# Mutating a minibinder against a tetratricopeptide repeat protein

The target is a tetratricopeptide repeat protein from Gammaproteobacteria.

Target sequence: VEIAHFYCVLALQAMGSDDLDRVMSLLKRADAADKQCARVSIMFGRIYMAQNDYAKAAESLQRVLSQDKELVSETLPMLQECYTHLPE

Starting binder sequence: GPEILVEITTENGITVRVYDDGNPIVEGVIKSRDELKDILVEIAKTFTAKYMPDGKLSNIKPSRALVEALMRLQDEVAPLLAQ

Predicted structure:
Amino acid sequence: VEIAHFYCVLALQAMGSDDLDRVMSLLKRADAADKQCARVSIMFGRIYMAQNDYAKAAESLQRVLSQDKELVSETLPMLQECYTHLPE
Amino acid sequence: GPEILVEITTENGITVRVYDDGNPIVEGVIKSRDELKDILVEIAKTFTAKYMPDGKLSNIKPSRALVEALMRLQDEVAPLLAQ
């Protein structure tokens, strides 16, 4: 069903071992497998937020709004949080 | 005063204007939460086409206003609608 889902599961496992390079590599593979997968965009957003890269986090999370209408309500607060950390 | 960032009109004749101060104005009646969700997505897609043609966020000020407007629509309108 979802090669992208498979890579997302592997990326979650890699996060437990704090291997960020592997996490990012797996997410890039997931993105290549499904450019419209909102879960991939959310995972990029969470990782960029953990790195305090709120600009890239916001770019990733903004894509979710166009990818899956059912995820909009949970994504909006994350975007708002990113913007509290960015200059006006 | 504030300027329009995004304006959409749905097939049912509902017009939503999102302003650069984060204020959304709705003309018409949104009748269901599913219709609200469709409107939020249409606004987001229209914004992306206009302000993120290369997929990058070159200026966060419009995106900040968009997010505020979408949250206001969801928070203020959804409770008035049937599940």

All structures and binding outcomes here are computed predictions, and none has been measured experimentally.

## Step 1: R64K

Binder R64, in helix 2, lies against target Y83 and hydrogen-bonds to the backbone of Y83, L86 and P87. The predicted effect of R64K is strongly negative, and the starting design remains the running best.

The variant has no reliable placement on the target. Lysine keeps the charge, so the likely loss is arginine's broad guanidinium group, which can reach several backbone carbonyls at once.

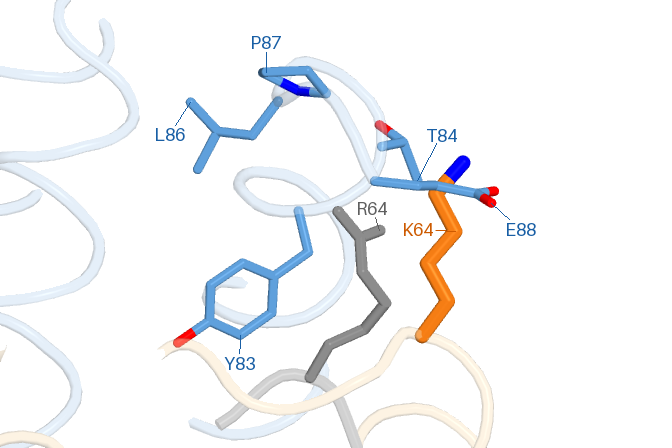
R64K, laid onto the earlier design's pose near target Y83, L86 and P87, with the old side chain gray, the new one orange and target residues blue. Here and below, any dashes link polar atoms that lie close in one sampled model; the text follows the consensus of the predictions, so the two can differ.

## Step 2: S63G

In helix 2, binder S63 hydrogen-bonds to target Q62 and Y83. S63G is computed to be favorable and becomes the running best.

G63 only grazes Y83. Losing hydrogen bonds does not explain a gain, though removing the side chain may let the helix settle more comfortably.

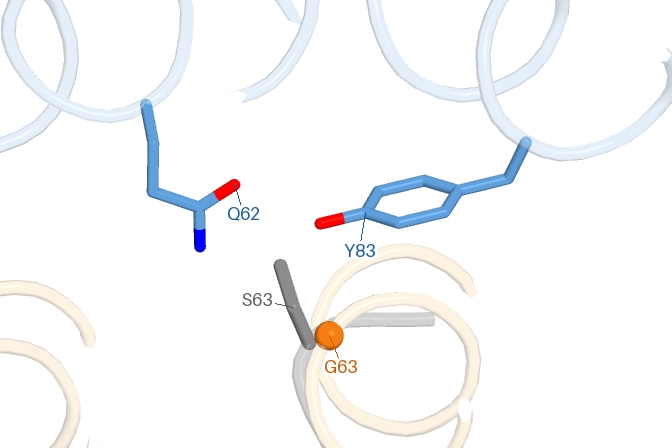
S63G beside target Q62 and Y83.

## Step 3: D34R

Binder D34, in helix 1, forms a salt bridge with target K69 while sitting near the like charge of E70. D34R has a negative predicted effect and is dropped.

R34 finds no lasting partner. Contacts shift elsewhere too: binder K37 and L40 leave target K69 and V72, while binder T48 meets target S66. Reversing the charge beside K69 probably loosens this end of the helix.

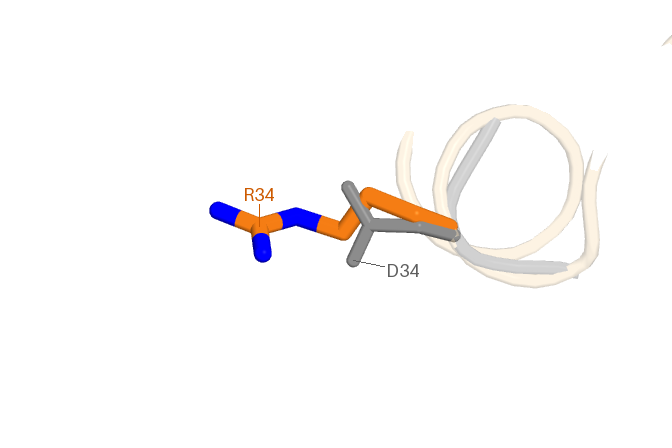
D34R, with the old binder laid onto the new pose and no target residue near enough to draw.

## Step 4: Q74L

Binder Q74 rests against target S73 from helix 2. The predicted effect of Q74L is neutral, so glutamine stays.

Leucine touches the same serine, suggesting that this contact does not need a polar group.

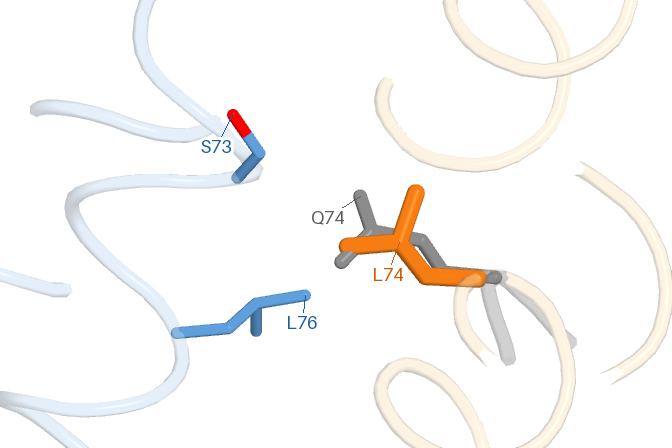
Q74L with target S73 and L76.

## Step 5: K37E

From helix 1, binder K37 lies along target K69 and makes a salt bridge with E70. K37E is computed to be unfavorable and is not kept.

E37 still leans on K69, but the bridge is gone, and binder D34 no longer sits close to target E70. An added acid is probably a poor match for that glutamate, even with a target lysine next door.

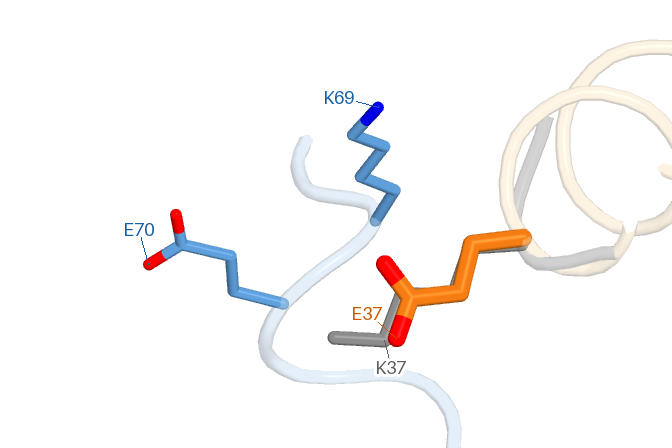
K37E near target K69 and E70.

## Step 6: E68H

Binder E68, in helix 2, only brushes target Q80 in the running best. E68H makes no appreciable difference to the prediction and is set aside.

Histidine holds no consistent contact with the target. The glutamate apparently contributes little here.

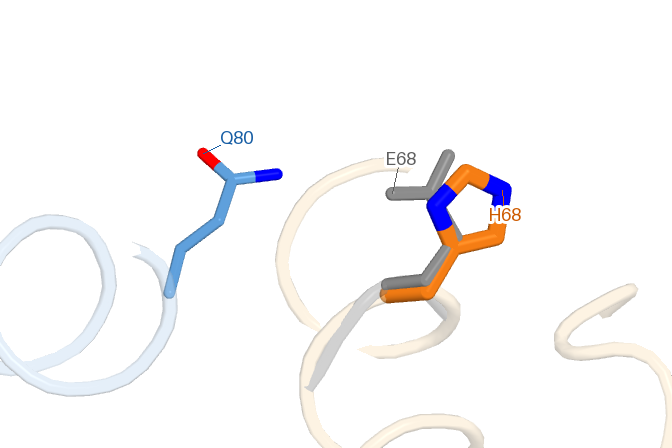
E68H near target Q80.

## Step 7: K45F/E68D/L70K

Binder K45 in helix 1 touches target S66. In helix 2, E68 skims target Q80 and L70 sits against target L76. Together, K45F/E68D/L70K are computed to be highly unfavorable, and all are discarded.

No dependable binding arrangement emerges. Placing a charged lysine against nonpolar L76 is a plausible cause, but its effect cannot be separated from the other mutations.

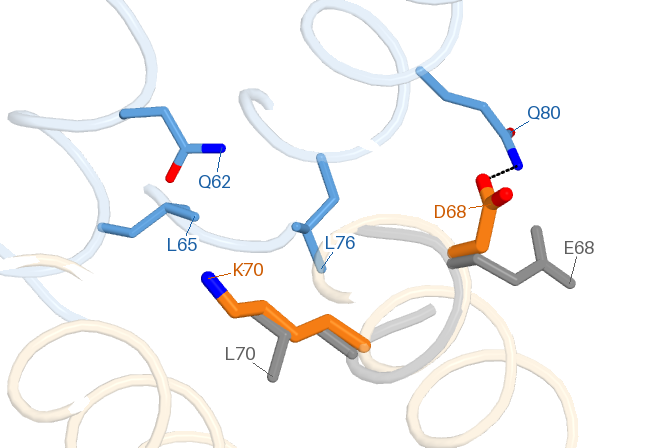
L70K and E68D with target Q62, L65, L76 and Q80.

## Step 8: T48Q

Binder T48, in helix 1, makes only glancing contact with target S66. For T48Q the predicted effect is positive, and it joins S63G in the running best.

Q48 hydrogen-bonds to target S66 and the backbone of Q62, and binder K37 now also rests against target E70. Glutamine's greater length probably brings its amide to polar partners that threonine cannot reach well.

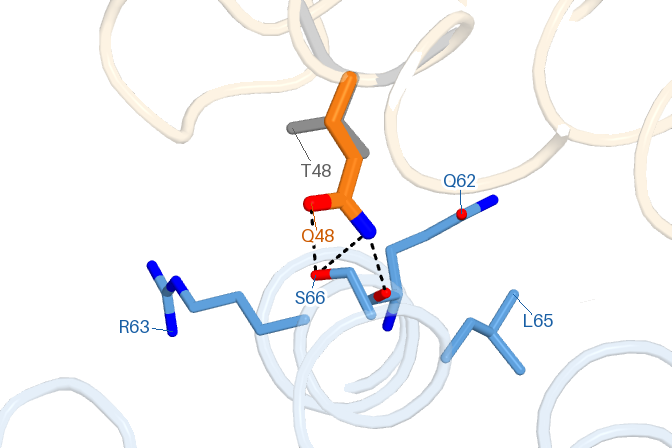
T48Q with target Q62, R63, L65 and S66.

## Step 9: I60V

In helix 2, binder I60 nestles against target Y83 and L86. I60V is computed to be neutral, leaving the running best unchanged.

Valine keeps both contacts. The smaller branched side chain seems sufficient for this hydrophobic patch.

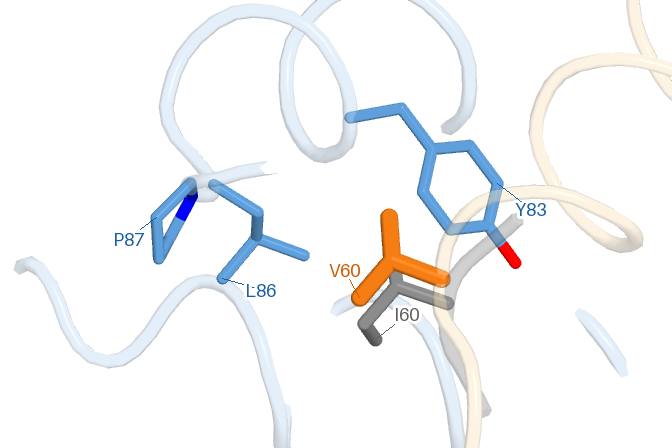
I60V beside target Y83, L86 and P87.

## Step 10: K37L/D38E/K61Y

In helix 1, binder K37 touches target K69 and pairs with E70, while D38 pairs with target K69. Binder K61, in helix 2, forms a salt bridge with target E88. The predicted effect of K37L/D38E/K61Y is negative, and the set is dropped.

E38 preserves its bridge, but L37 touches only K69. Y61 lies against E88 and hydrogen-bonds to its backbone, and binder Q74 gains a hydrogen bond to target S73. These gains may not repay the lost charge pairing with E70 and E88, although no single mutation can be blamed.

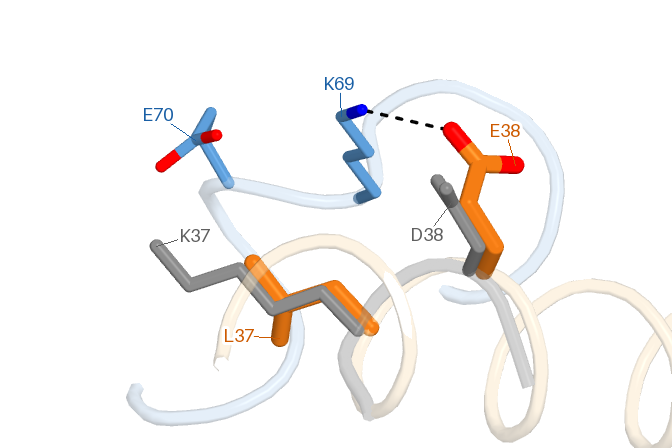
K37L and D38E near target K69 and E70.

## Step 11: Q48L/M71R/Q74E

Binder Q48 hydrogen-bonds to target S66 and the Q62 backbone. In helix 2, M71 covers target L76 and Q80, and Q74 touches target S73. Q48L/M71R/Q74E is computed to be unfavorable, so the running best stands.

L48 touches Q62 without hydrogen bonding, and binder M52 and K56 lose contact with target Q62 and E59, respectively. R71 lies against L76 and P77 and hydrogen-bonds to Q80, while E74 hydrogen-bonds to S73. Losing the Q48 amide or bringing charge near L76 could outweigh the new bonds, but this step cannot tell which.

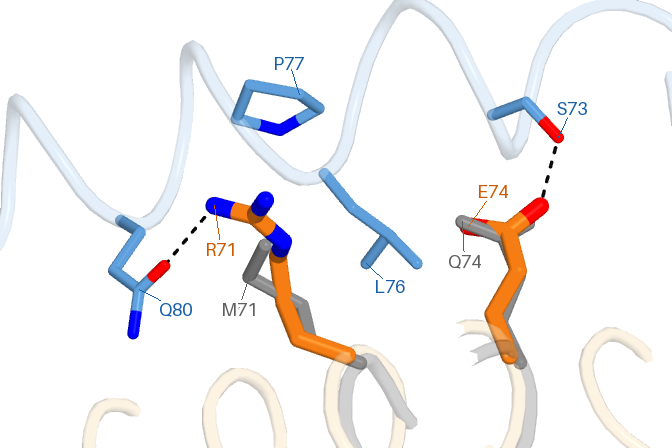
M71R and Q74E with target S73, L76, P77 and Q80.

## Step 12: D34K/R64I/V67I

Binder D34 pairs with target K69, and R64 lies on target Y83 while bonding to the backbone of Y83, L86, P87 and E88. Binder V67, in helix 2, fits against target L79, Q80 and Y83. D34K/R64I/V67I has a large negative predicted effect and is not carried forward.

The complex cannot be modelled with confidence. Removing the guanidinium at 64 and reversing the charge at 34 both echo earlier losses and could account for this one. The effect of V67I itself remains unknown.

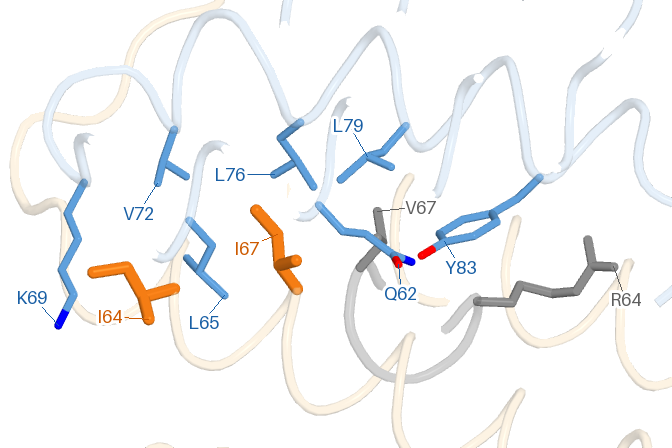
V67I and R64I with target residues including L76, L79 and Y83.

## Step 13: L57I/I60V/M71L

Binder L57, in the loop between the helices, touches target A58, E59 and Y83 and makes a backbone hydrogen bond to E59. Binder I60 meets target Y83 and L86, and M71 meets target L76 and Q80. L57I/I60V/M71L is computed to be favorable, and all three enter the running best.

Each new residue keeps its predecessor's partners. Binder Q48 gains a further hydrogen bond to target Q62, and binder R64 gains a salt bridge with target E88. Subtle reshaping of the hydrophobic face may seat these polar groups better. I60V was neutral alone, so the benefit probably involves the other mutations or the combination.

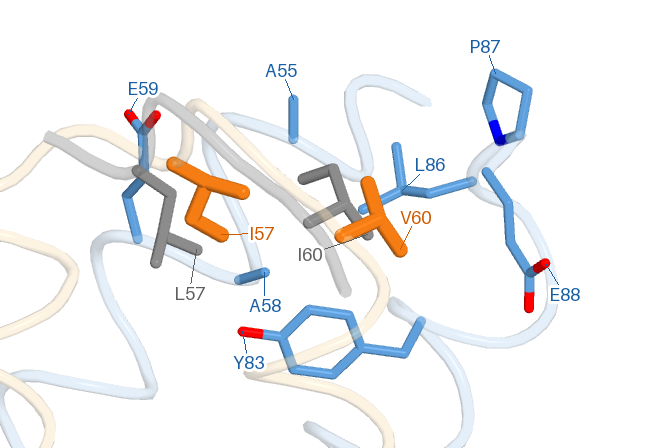
L57I and I60V with target residues including A58, E59, Y83 and L86.

## Step 14: K56Y

Binder K56, in the loop, leans against target E59. With K56Y the prediction is essentially unchanged, and lysine is retained.

Tyrosine makes the same contact, which suggests that positive charge is not essential here.

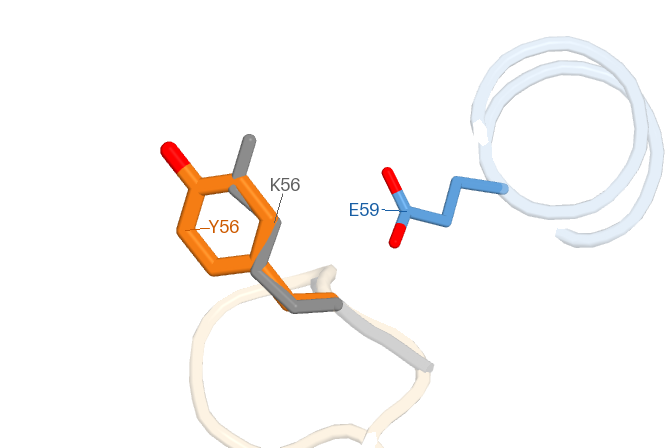
K56Y next to target E59.

## Step 15: K37Y/F47T/M52L

Binder K37 touches target K69 and bridges to E70. Binder F47, in helix 1, grazes target Q62, and M52, in the loop, rests on target E59 and Q62. The predicted effect of K37Y/F47T/M52L is strongly negative, and none is kept.

Y37 spreads over K69, V72 and S73 but gives up E70. T47 has no persistent contact, and L52 only skims Q62. Binder Q48 also loses hydrogen bonds to target Q62 and S66, and binder K61 leaves target E88. The cost probably reflects these scattered losses, with each mutation's share unresolved.

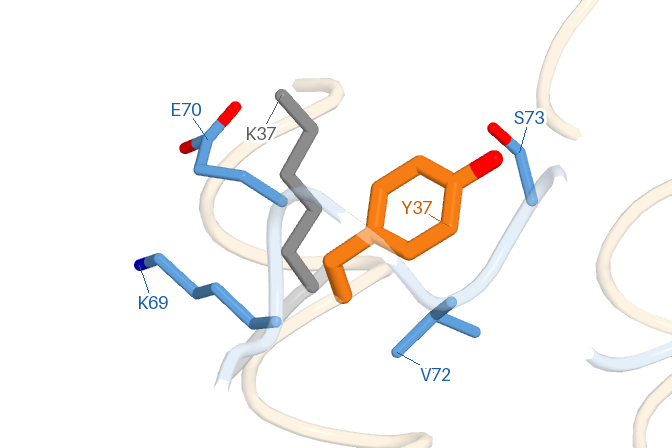
K37Y with target K69, E70, V72 and S73.

## Step 16: F47Q

Binder F47 has only a faint contact with target Q62. F47Q is computed to be neither favorable nor unfavorable, so phenylalanine stays.

Glutamine touches Q62 just as lightly. The aromatic ring appears to add little to the interface.

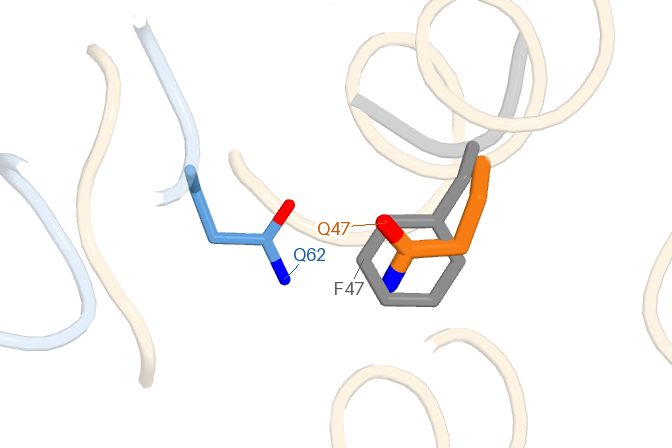
F47Q near target Q62.

## Step 17: D34E

Binder D34 bridges to target K69, close to the negative charge of E70. D34E has a neutral predicted effect and is not adopted.

E34 keeps both the bridge and the proximity to E70. Set beside D34R, this suggests that charge matters more than side-chain length.

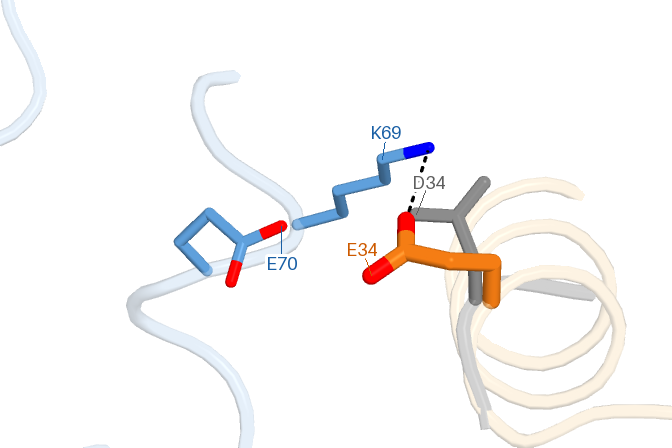
D34E beside target K69 and E70.

## Step 18: L71I

Binder L71 sits against target L76 and Q80. L71I is computed to make little difference, and leucine remains.

Isoleucine reaches the same partners, so this surface seems to accept either branching pattern.

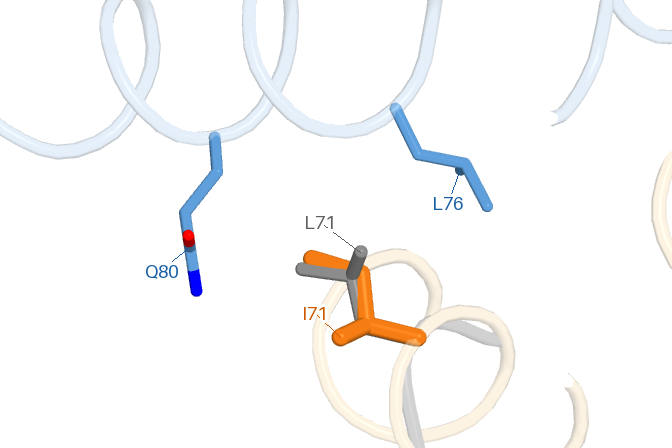
L71I with target L76 and Q80.

## The resulting design

The overall best comes from step 13 and carries T48Q/L57I/I60V/S63G/M71L. Its predicted binding is far more favorable than that of the starting design, and its interface is modelled with confidence.

Final binder sequence: GPEILVEITTENGITVRVYDDGNPIVEGVIKSRDELKDILVEIAKTFQAKYMPDGKISNVKPGRALVEALLRLQDEVAPLLAQ

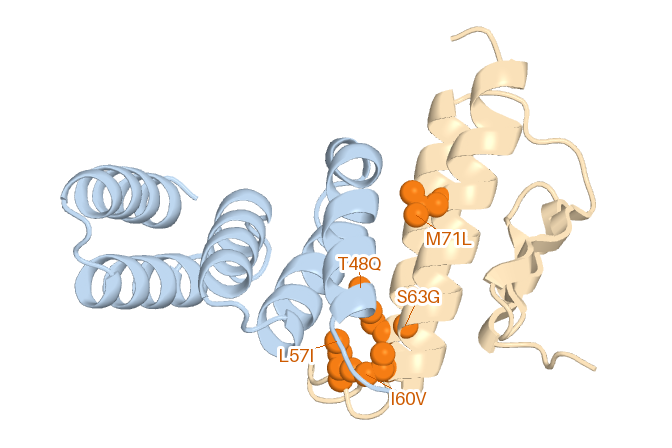
The final complex, with the target pale blue, the binder pale orange and side chains that differ from the start shown as orange spheres.

## What this target wants from a binder

The predictions favor arginine at binder position 64, bonding to the target backbone around Y83 and L86 and pairing with E88. Even lysine substitutes poorly. Next door, glycine is preferred to serine at 63.

Around target K69 and E70, they favor complementary charges: an acid of either length at binder 34 and lysine at 37, with the acid at 38 also bridging to K69. At binder 48, glutamine supplies the reach to hydrogen-bond with target Q62 and S66.

The best design covers the target's L76, L79, Y83 and L86 surface with aliphatic side chains at binder 57, 60, 67, 70 and 71, and small changes of shape are tolerated at 60 and 71. Binder 47, 56, 68 and 74 each accept a quite different residue with little predicted change.

The clearest things to avoid are replacing R64 and reversing the charge at 34 or 37. Charged residues at binder 70 or 71, facing target L76, and the loss of binder M52 or K61 also look risky, though that evidence comes only from combined mutations.